# Substitutions in a minibinder against a macro domain protein

Target, a macro domain-containing protein from the Terrabacteria group: MTIGDILSVHRGIIVHQVNCQRVMGAGLALKIRRKYYRHYLDYMGRQPQLGEAFFTQMAEDFYIAGIYGQERVGRGETQTDYDALANGFRTVAHFSYVHHLPVYLPYGIGCGLAGGDWAVVSALIEQYLPNAVVIKLPEE

Starting binder, 85 residues: QEEEEEEEKEELRRQLADIIFFLKRFKEKGGSLPEGLSSIDLEDLLEELKNATVSELESVLERFERVFPKIVEENPFQVSEFLNQ

A model of the two together, with the target as the first chain:
């Protein structure tokens, strides 16, 4: 785990979890929408499917990846589907291998408002993306 | 304060450049732009936005975001292809 800002990464694959309702309205998702607006347009223009991942190329060796790890947004229950997230991690691992690019994950991916348990998600990361760099914002 | 405002302008300009890139590709591939956008010279618009205020940039972005869902709805499965070529 590394302390820093994942949005300072400019080479490799930045990964975040997205929903199937085409909402990037808060937190990291909103920051990505603002900074990498083409990724947002790509997300809006695709047919969402739980368990899939998509990749937006931002530069020759730089991608933003969205994993459809949840069907819906904020319904008072856990929204994260761990099987979907795992399948997305497998897709990212393959893409990373083929393109020879490092993977960067935000600490707490699938957790916050999506309600996932970090113990479960971190175990999935160790299983499918053991070489990924997990980046956590410094405490306030 | 001027540094933060200039950063915000640059972020908005990058967003609008992405929008203009998309609209040009969409139009070139035969897509139908919504009525409010069909007569706009997109290359001239990008040049004009270089001197725009934050408020003017935000206004253009809001106009686009109001119509973009209609573009997606009327052209399902094609929008992302225009962005990733």
């Amino acid at each position: 785990m590394t302390i820093g800002d994942i949005l300072s990464v400019h080479r490799g694959i930045i990964v975040h979890q997205v929903n199937c309702q085409r909402v990037m309205g808060a937190g990291l998702a909103l920051k990505i929408r603002r900074k990498y607006y083409r990724h947002y347009l790509d997300y809006m223009g695709r047919q969402p499917q739980l368990g899939e991942a998509f990749f937006t190329q931002m530069a020759e060796d730089f991608y933003i990846a969205g994993i459809y790890g949840q069907e819906r947004v904020g319904r008072g229950e856990t929204q994260t589907d761990y099987d979907a997230l795992a399948n997305g991690f497998r897709t990212v691992a393959h893409f990373s291998y083929v393109h020879h690019l490092p993977v960067y994950l935000p600490y707490g991916i699938g957790c916050g408002l999506a309600g996932g348990d970090w113990a479960v998600v971190s175990a999935l990361i160790e299983q499918y993306l053991p070489n990924a760099v997990v980046i956590k914002l410094p405490e306030e | 304060q001027e540094e933060e405002e200039e950063e915000e302008k640059e972020e908005l300009r990058r967003q609008l450049a992405d929008i203009i890139f998309f609209l040009k590709r969409f139009k070139e591939k035969g897509g139908s732009l919504p009525e409010g956008l069909s007569s706009i010279d997109l290359e001239d618009l990008l040049e004009e936005l270089k001197n725009a205020t934050v408020s003017e940039l935000e206004s253009v972005l809001e106009r686009f975001e109001r119509v973009f869902p209609k573009i997606v709805e009327e052209n399902p499965f094609q929008v992302s292809e225009f962005l990733n070529q």

The site is a mostly helical stretch of the target, from Arg33 to Gln47. Its Tyr37, Leu41 and Met44 offer nonpolar surface, flanked by charged Arg33, Arg34, Arg38 and Asp42. The binder meets it with helices 1, 3 and 4.

Every structure, gain, loss and tie described here is computed rather than measured. Each variant is built on the incumbent, the best design so far, and compared with it.

## Variant 1: F68Q

With F68Q, the modelled interface deteriorates sharply. Phe68, in binder helix 3, rests against target Leu41 and Met44, whereas the glutamine variant has no reliable placement. A polar amide is probably a poor substitute for a ring on this hydrophobic patch.

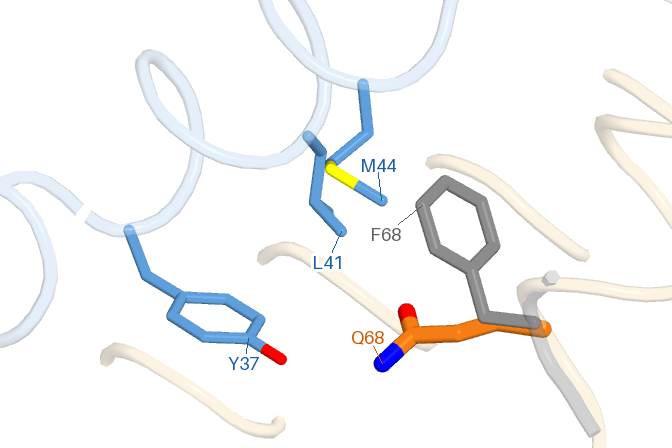
F68Q laid onto the earlier pose, with the old side chain gray, the new one orange, and target Tyr37, Leu41 and Met44 blue. Throughout, dashed lines are the polar contacts of just the one model drawn; the discussion ignores those that don't recur across predictions.

## Variant 2: Q15I

Q15I improves the modelled interface and becomes the incumbent. In binder helix 1, Gln15 lies against target Arg34 and Tyr37 and hydrogen-bonds to the Arg34 backbone. Isoleucine gives up the bond but keeps both neighbours, while binder Glu11 gains a salt bridge to Arg34. Nonpolar contact with the tyrosine ring may help in this background.

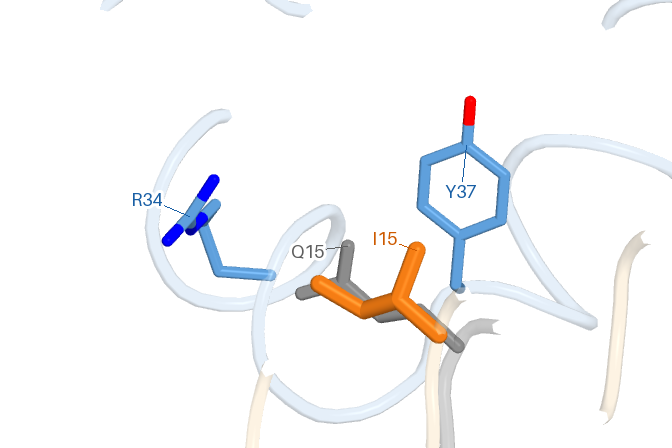
Q15I beside target Arg34 and Tyr37.

## Variant 3: D18V

The modelled interface improves with D18V, which is carried forward. Asp18, in binder helix 1, hydrogen-bonds to the backbone of target Arg38; valine instead nestles against Tyr37 and Arg38. A compact, uncharged side chain seems to suit the ring and the arginine's hydrocarbon stem.

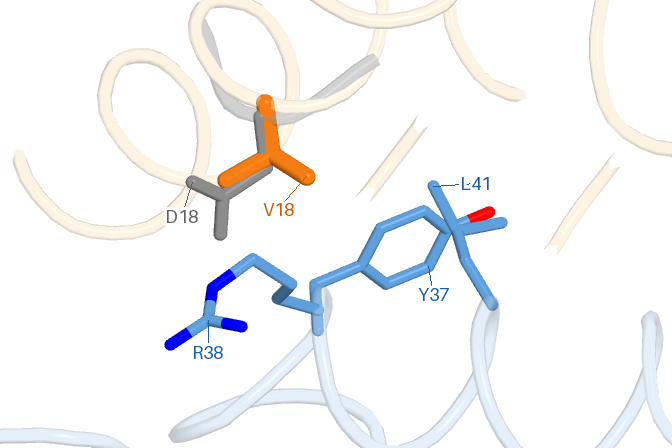
D18V with target Tyr37, Arg38 and Leu41.

## Variant 4: I15K and F77L

Together, I15K and F77L make the modelled interface deteriorate severely. Binder Ile15 contacts target Arg34 and Tyr37, and Phe77 in helix 4 touches target Gln47, but the variant cannot be positioned with confidence. Lysine may be repelled by Arg34, though either substitution could be responsible.

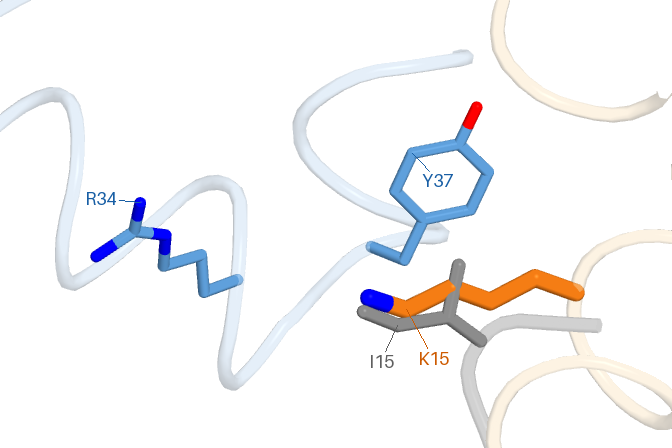
I15K near target Arg34 and Tyr37.

## Variant 5: F64Y and L83M

The modelled interface deteriorates under F64Y and L83M. Phe64, in binder helix 3, contacts target Tyr37 and Leu41, while tyrosine holds no lasting contact. In helix 4, methionine trades Leu83's contacts with target Leu41 and Asp42 for Arg38. Both positions leave Leu41, a plausible cost that cannot be divided between them.

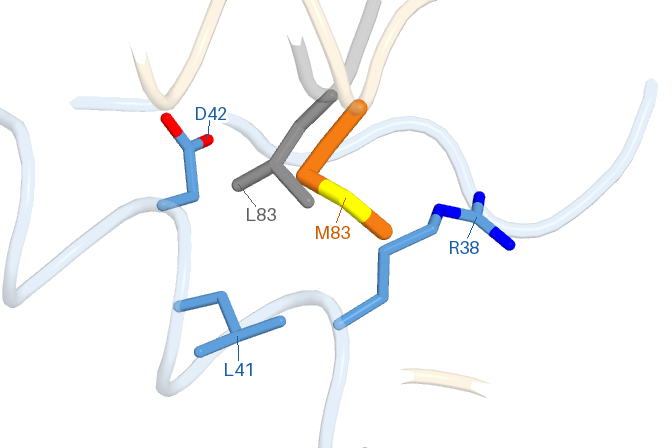
L83M with target Arg38, Leu41 and Asp42.

## Variant 6: L12I

L12I leaves the modelled interface essentially unchanged, and the incumbent stays. Either side chain in binder helix 1 only grazes target Arg34. The pose shifts, with losses such as binder Phe64 on target Leu41 apparently offset by gains such as a salt bridge from binder Glu73 to target Arg22.

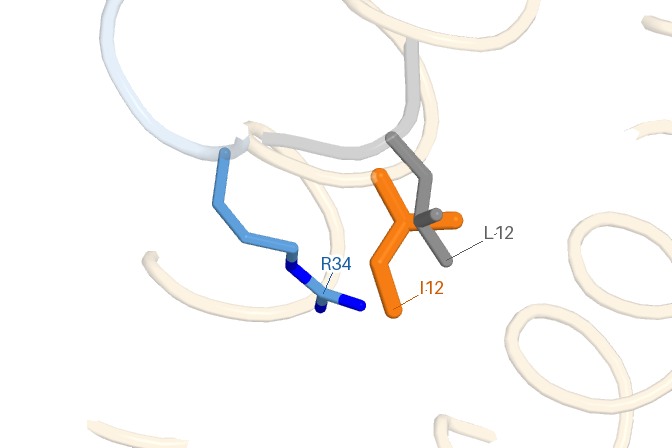
L12I next to target Arg34.

## Variant 7: E11Q and F22Y

Pairing E11Q with F22Y brings a large deterioration in the modelled interface. In binder helix 1, Gln11 still touches target Arg34 but cannot form the salt bridge, and Tyr22 loses Phe22's contact with target Leu41. The pose moves, pulling binder Phe64 off Leu41 too. The added hydroxyl may be unwelcome there, but its effect is not isolated.

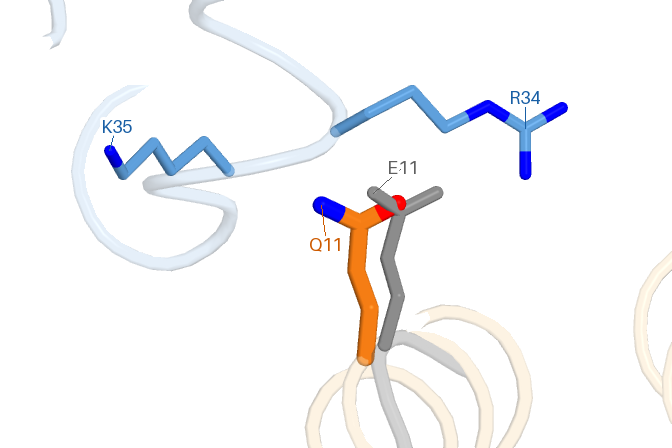
E11Q with target Arg34 and Lys35.

## Variant 8: V18I and F68N

V18I with F68N makes the modelled interface deteriorate steeply. No dependable pose remains to replace binder Val18 on target Tyr37 and Arg38, or Phe68 on target Leu41 and Met44. Given F68Q, the amide at 68 is the likelier cause, although isoleucine is not cleared.

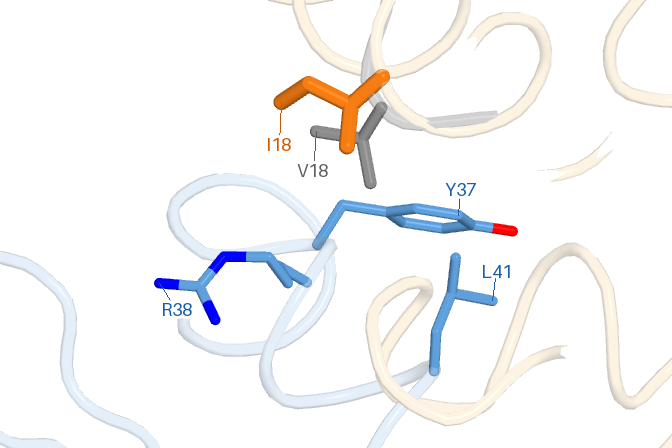
V18I laid onto the earlier pose, with target Tyr37, Arg38 and Leu41.

## Variant 9: E11L

The modelled interface holds steady with E11L, which is not kept. Leucine replaces binder Glu11's salt bridge to target Arg34 with nonpolar contact, and binder Glu8 takes over the bridge. That handover may explain why the charge at 11 is dispensable.

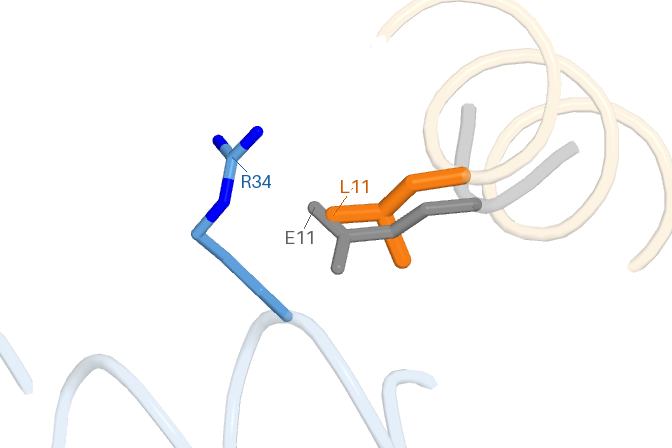
E11L beside target Arg34.

## Variant 10: I15Y and S80H

With I15Y and S80H, the modelled interface deteriorates greatly. In the incumbent, binder Ile15 sits against target Arg34 and Tyr37, and Ser80 in helix 4 hydrogen-bonds to target Asp42. The variant finds no trustworthy pose. Either larger ring could crowd the interface.

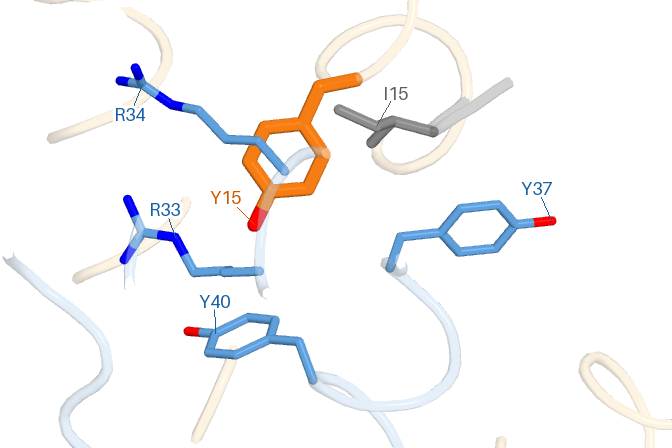
I15Y among target Arg33, Arg34, Tyr37 and Tyr40.

## Variant 11: E65D and F68G

E65D and F68G cause the modelled interface to deteriorate drastically. Glu65, in binder helix 3, forms a salt bridge with target Arg33 and a hydrogen bond to Tyr37; the variant's placement is uncertain altogether. Aspartate may fall short of those partners, while glycine removes the ring covering target Leu41 and Met44 and may loosen the helix.

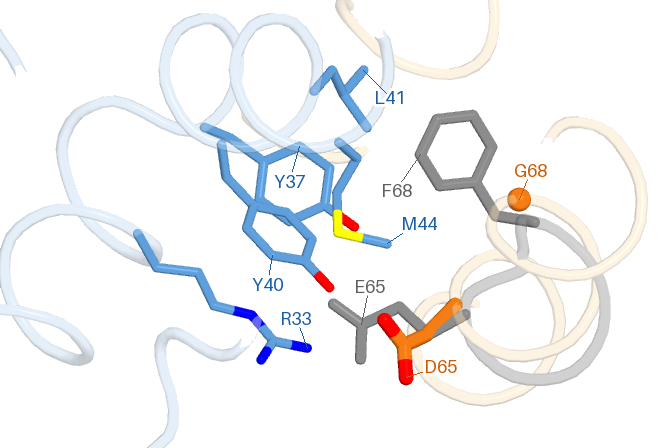
E65D and F68G laid onto the earlier pose, with target Arg33, Tyr37, Tyr40, Leu41 and Met44.

## Variant 12: I15Q and E73K

The modelled interface deteriorates heavily with I15Q and E73K. Binder Gln15 keeps target Tyr37 but loses Arg34, and binder Glu11's salt bridge and Phe64's contact with target Leu41 also go. Position 73, in binder helix 3, has no stable target contact with either charge, so the contacts leave its share unexplained.

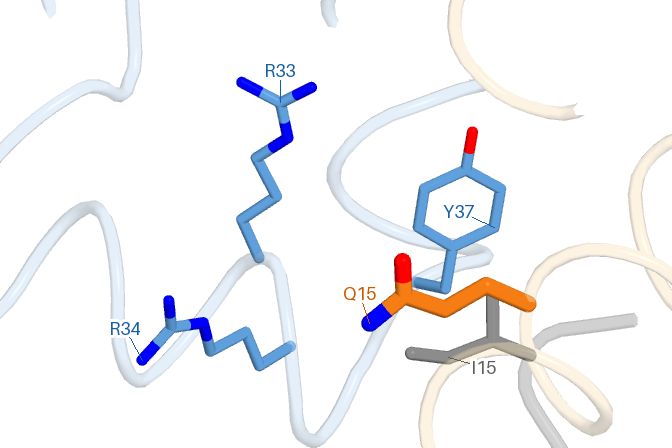
I15Q with target Arg33, Arg34 and Tyr37.

## Variant 13: L83F

L83F yields an improved modelled interface and a new incumbent. Binder Leu83 contacts target Leu41 and Asp42, whereas phenylalanine spans Arg38 and Leu41. Binder Phe77 also moves from target Gln47 onto Leu41 and Gly45, forming a backbone-to-backbone hydrogen bond with the glycine. The broad ring probably seats helix 4 better, reaching Arg38 without leaving Leu41.

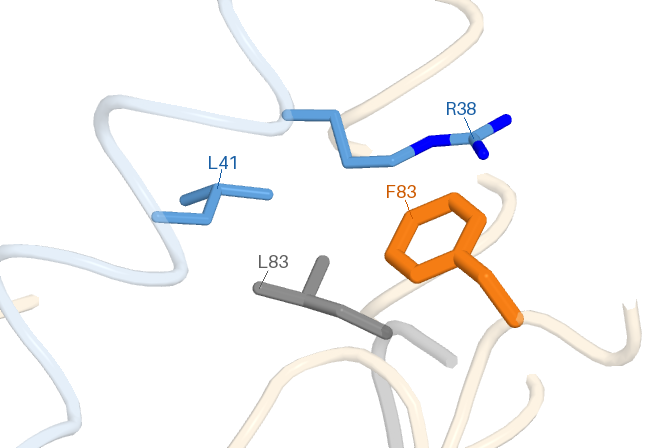
L83F with target Arg38 and Leu41, the old binder laid onto the new pose.

## Variant 14: I15Q

On its own, I15Q makes no appreciable difference to the modelled interface, and isoleucine stays. Binder Gln15 again retains target Tyr37 and drops Arg34. The pose shifts, and the backbone of binder Phe82 gains a hydrogen bond to target Arg38. Isoleucine's advantage thus seems to depend on context. Because Phe83 is now present, this result cannot pin variant 12's loss on Lys73.

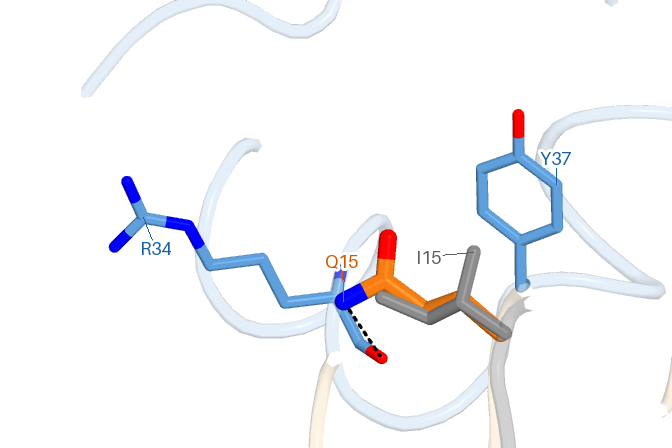
I15Q beside target Arg34 and Tyr37.

## Variant 15: Q78L

Q78L makes the modelled interface deteriorate markedly. Gln78, in binder helix 4, leans on target Arg46, but leucine keeps no steady contact. In the shifted pose, binder Leu61, Phe64 and Phe68 lose target Tyr37, Leu41 and Met44, respectively. A polar side chain may suit this edge, though one lost contact hardly explains so wide a disruption.

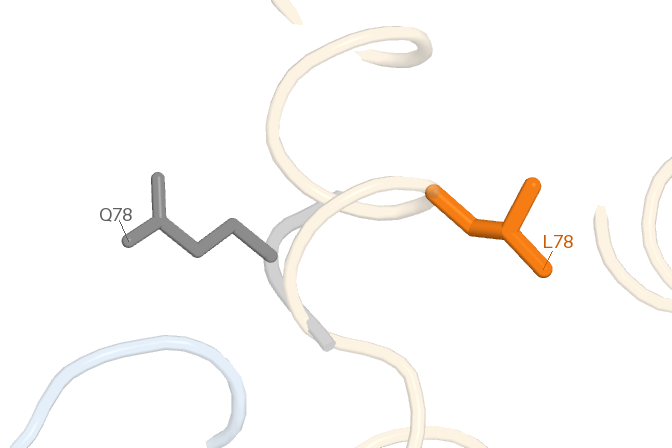
Q78L, the old binder laid onto the new pose, with no target residue close enough to draw.

## Variant 16: F22W

A large deterioration of the modelled interface follows F22W. Like Phe22, binder Trp22 touches target Leu41. However, binder Val72 loses target Met44, and Phe77 loses both Leu41 and its hydrogen bond to Gly45. The bulkier indole may displace the neighbouring helices.

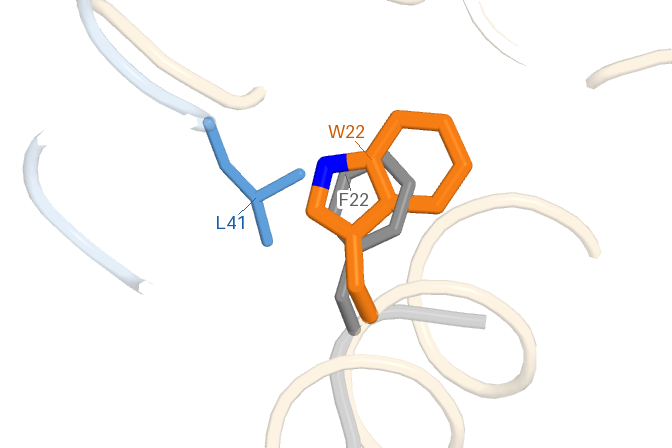
F22W against target Leu41.

## Variant 17: E11T and S80R

E11T and S80R together improve the modelled interface, and both enter the incumbent. Binder Thr11 stays against target Arg34 while Glu8 assumes the salt bridge. Binder Ser80 has no persistent contact by this stage, but arginine forms a salt bridge with target Asp42 and hydrogen-bonds to the backbones of Asp42 and Gly45. It also lies against target Arg46, despite their like charge.

The pose shifts, taking binder Phe22 and Phe77 off target Leu41. Arginine's new bonds plausibly outweigh those losses, but neither substitution is tested alone.

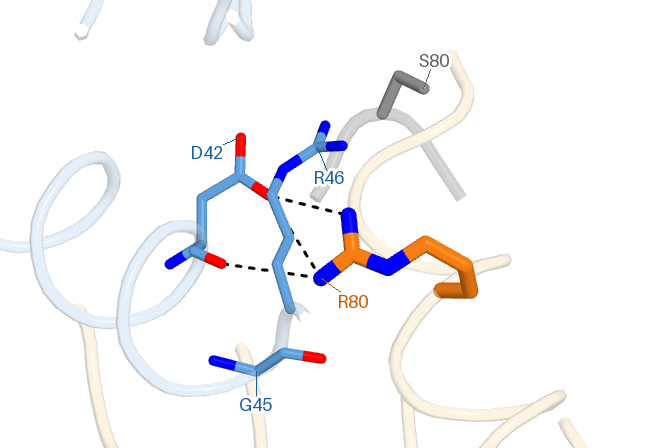
S80R with target Asp42, Gly45 and Arg46, the old binder laid onto the new pose.

## Variant 18: F68P and R80Y

Under F68P and R80Y, the modelled interface deteriorates badly. No credible pose emerges. Proline removes the binder's ring from target Leu41 and Met44 and may kink helix 3, while tyrosine cannot reproduce Arg80's salt bridge to target Asp42. Either could account for the loss.

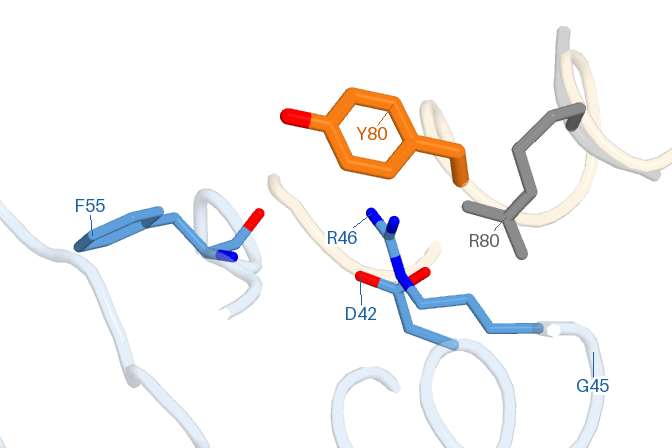
R80Y laid onto the earlier pose, with target Asp42, Gly45, Arg46 and Phe55.

## Variant 19: V18T

V18T leaves the modelled interface about level, so valine remains. Binder Thr18 contacts target Tyr37 and Arg38 just as Val18 does. Their shared branched shape appears to matter more here than being wholly nonpolar.

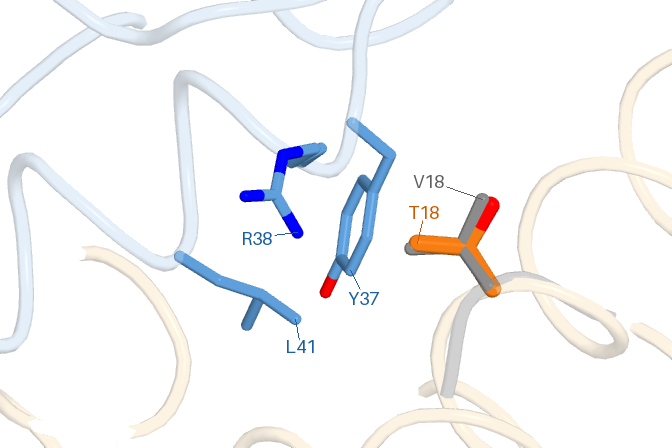
V18T with target Tyr37, Arg38 and Leu41.

## The resulting design

The overall best is variant 17, carrying E11T, Q15I, D18V, S80R and L83F. Its modelled interface is greatly improved over the start and is predicted with confidence.

Final binder: QEEEEEEEKETLRRILAVIIFFLKRFKEKGGSLPEGLSSIDLEDLLEELKNATVSELESVLERFERVFPKIVEENPFQVREFFNQ

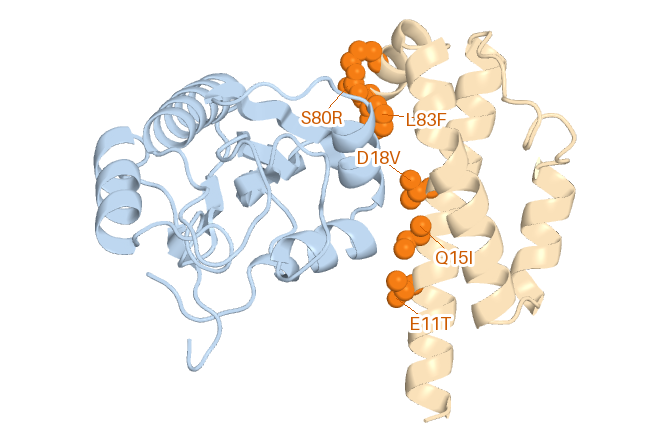
The final complex, with the target pale blue, the binder pale orange, and side chains that differ from the start as orange spheres.

## What this target wants

The predictions favor a nonpolar centre. Binder Ile15, Val18, Ile19 and Leu61 surround target Tyr37, while Phe64, Phe68 and Phe83 cover target Leu41, with Phe68 also reaching Met44. Position 18 suits a small branched side chain, valine or threonine, and 83 prefers phenylalanine to leucine. Isoleucine helps at 15, although glutamine matches it in a later background.

Around that centre, the favored design pairs opposite charges: binder Glu8 with target Arg34, Glu65 with Arg33, and Arg80 with Asp42. Position 11 can be uncharged, apparently because Glu8 steps in.

Above all, the predictions argue against replacing binder Phe68: every variant that does so loses a reliable pose, including the lone change to glutamine. They also disfavor tryptophan at 22 and leucine at 78. Lysine or tyrosine at 15, tyrosine at 22 or 64, and aromatic rings at 80 warrant caution, though each appears only alongside another substitution.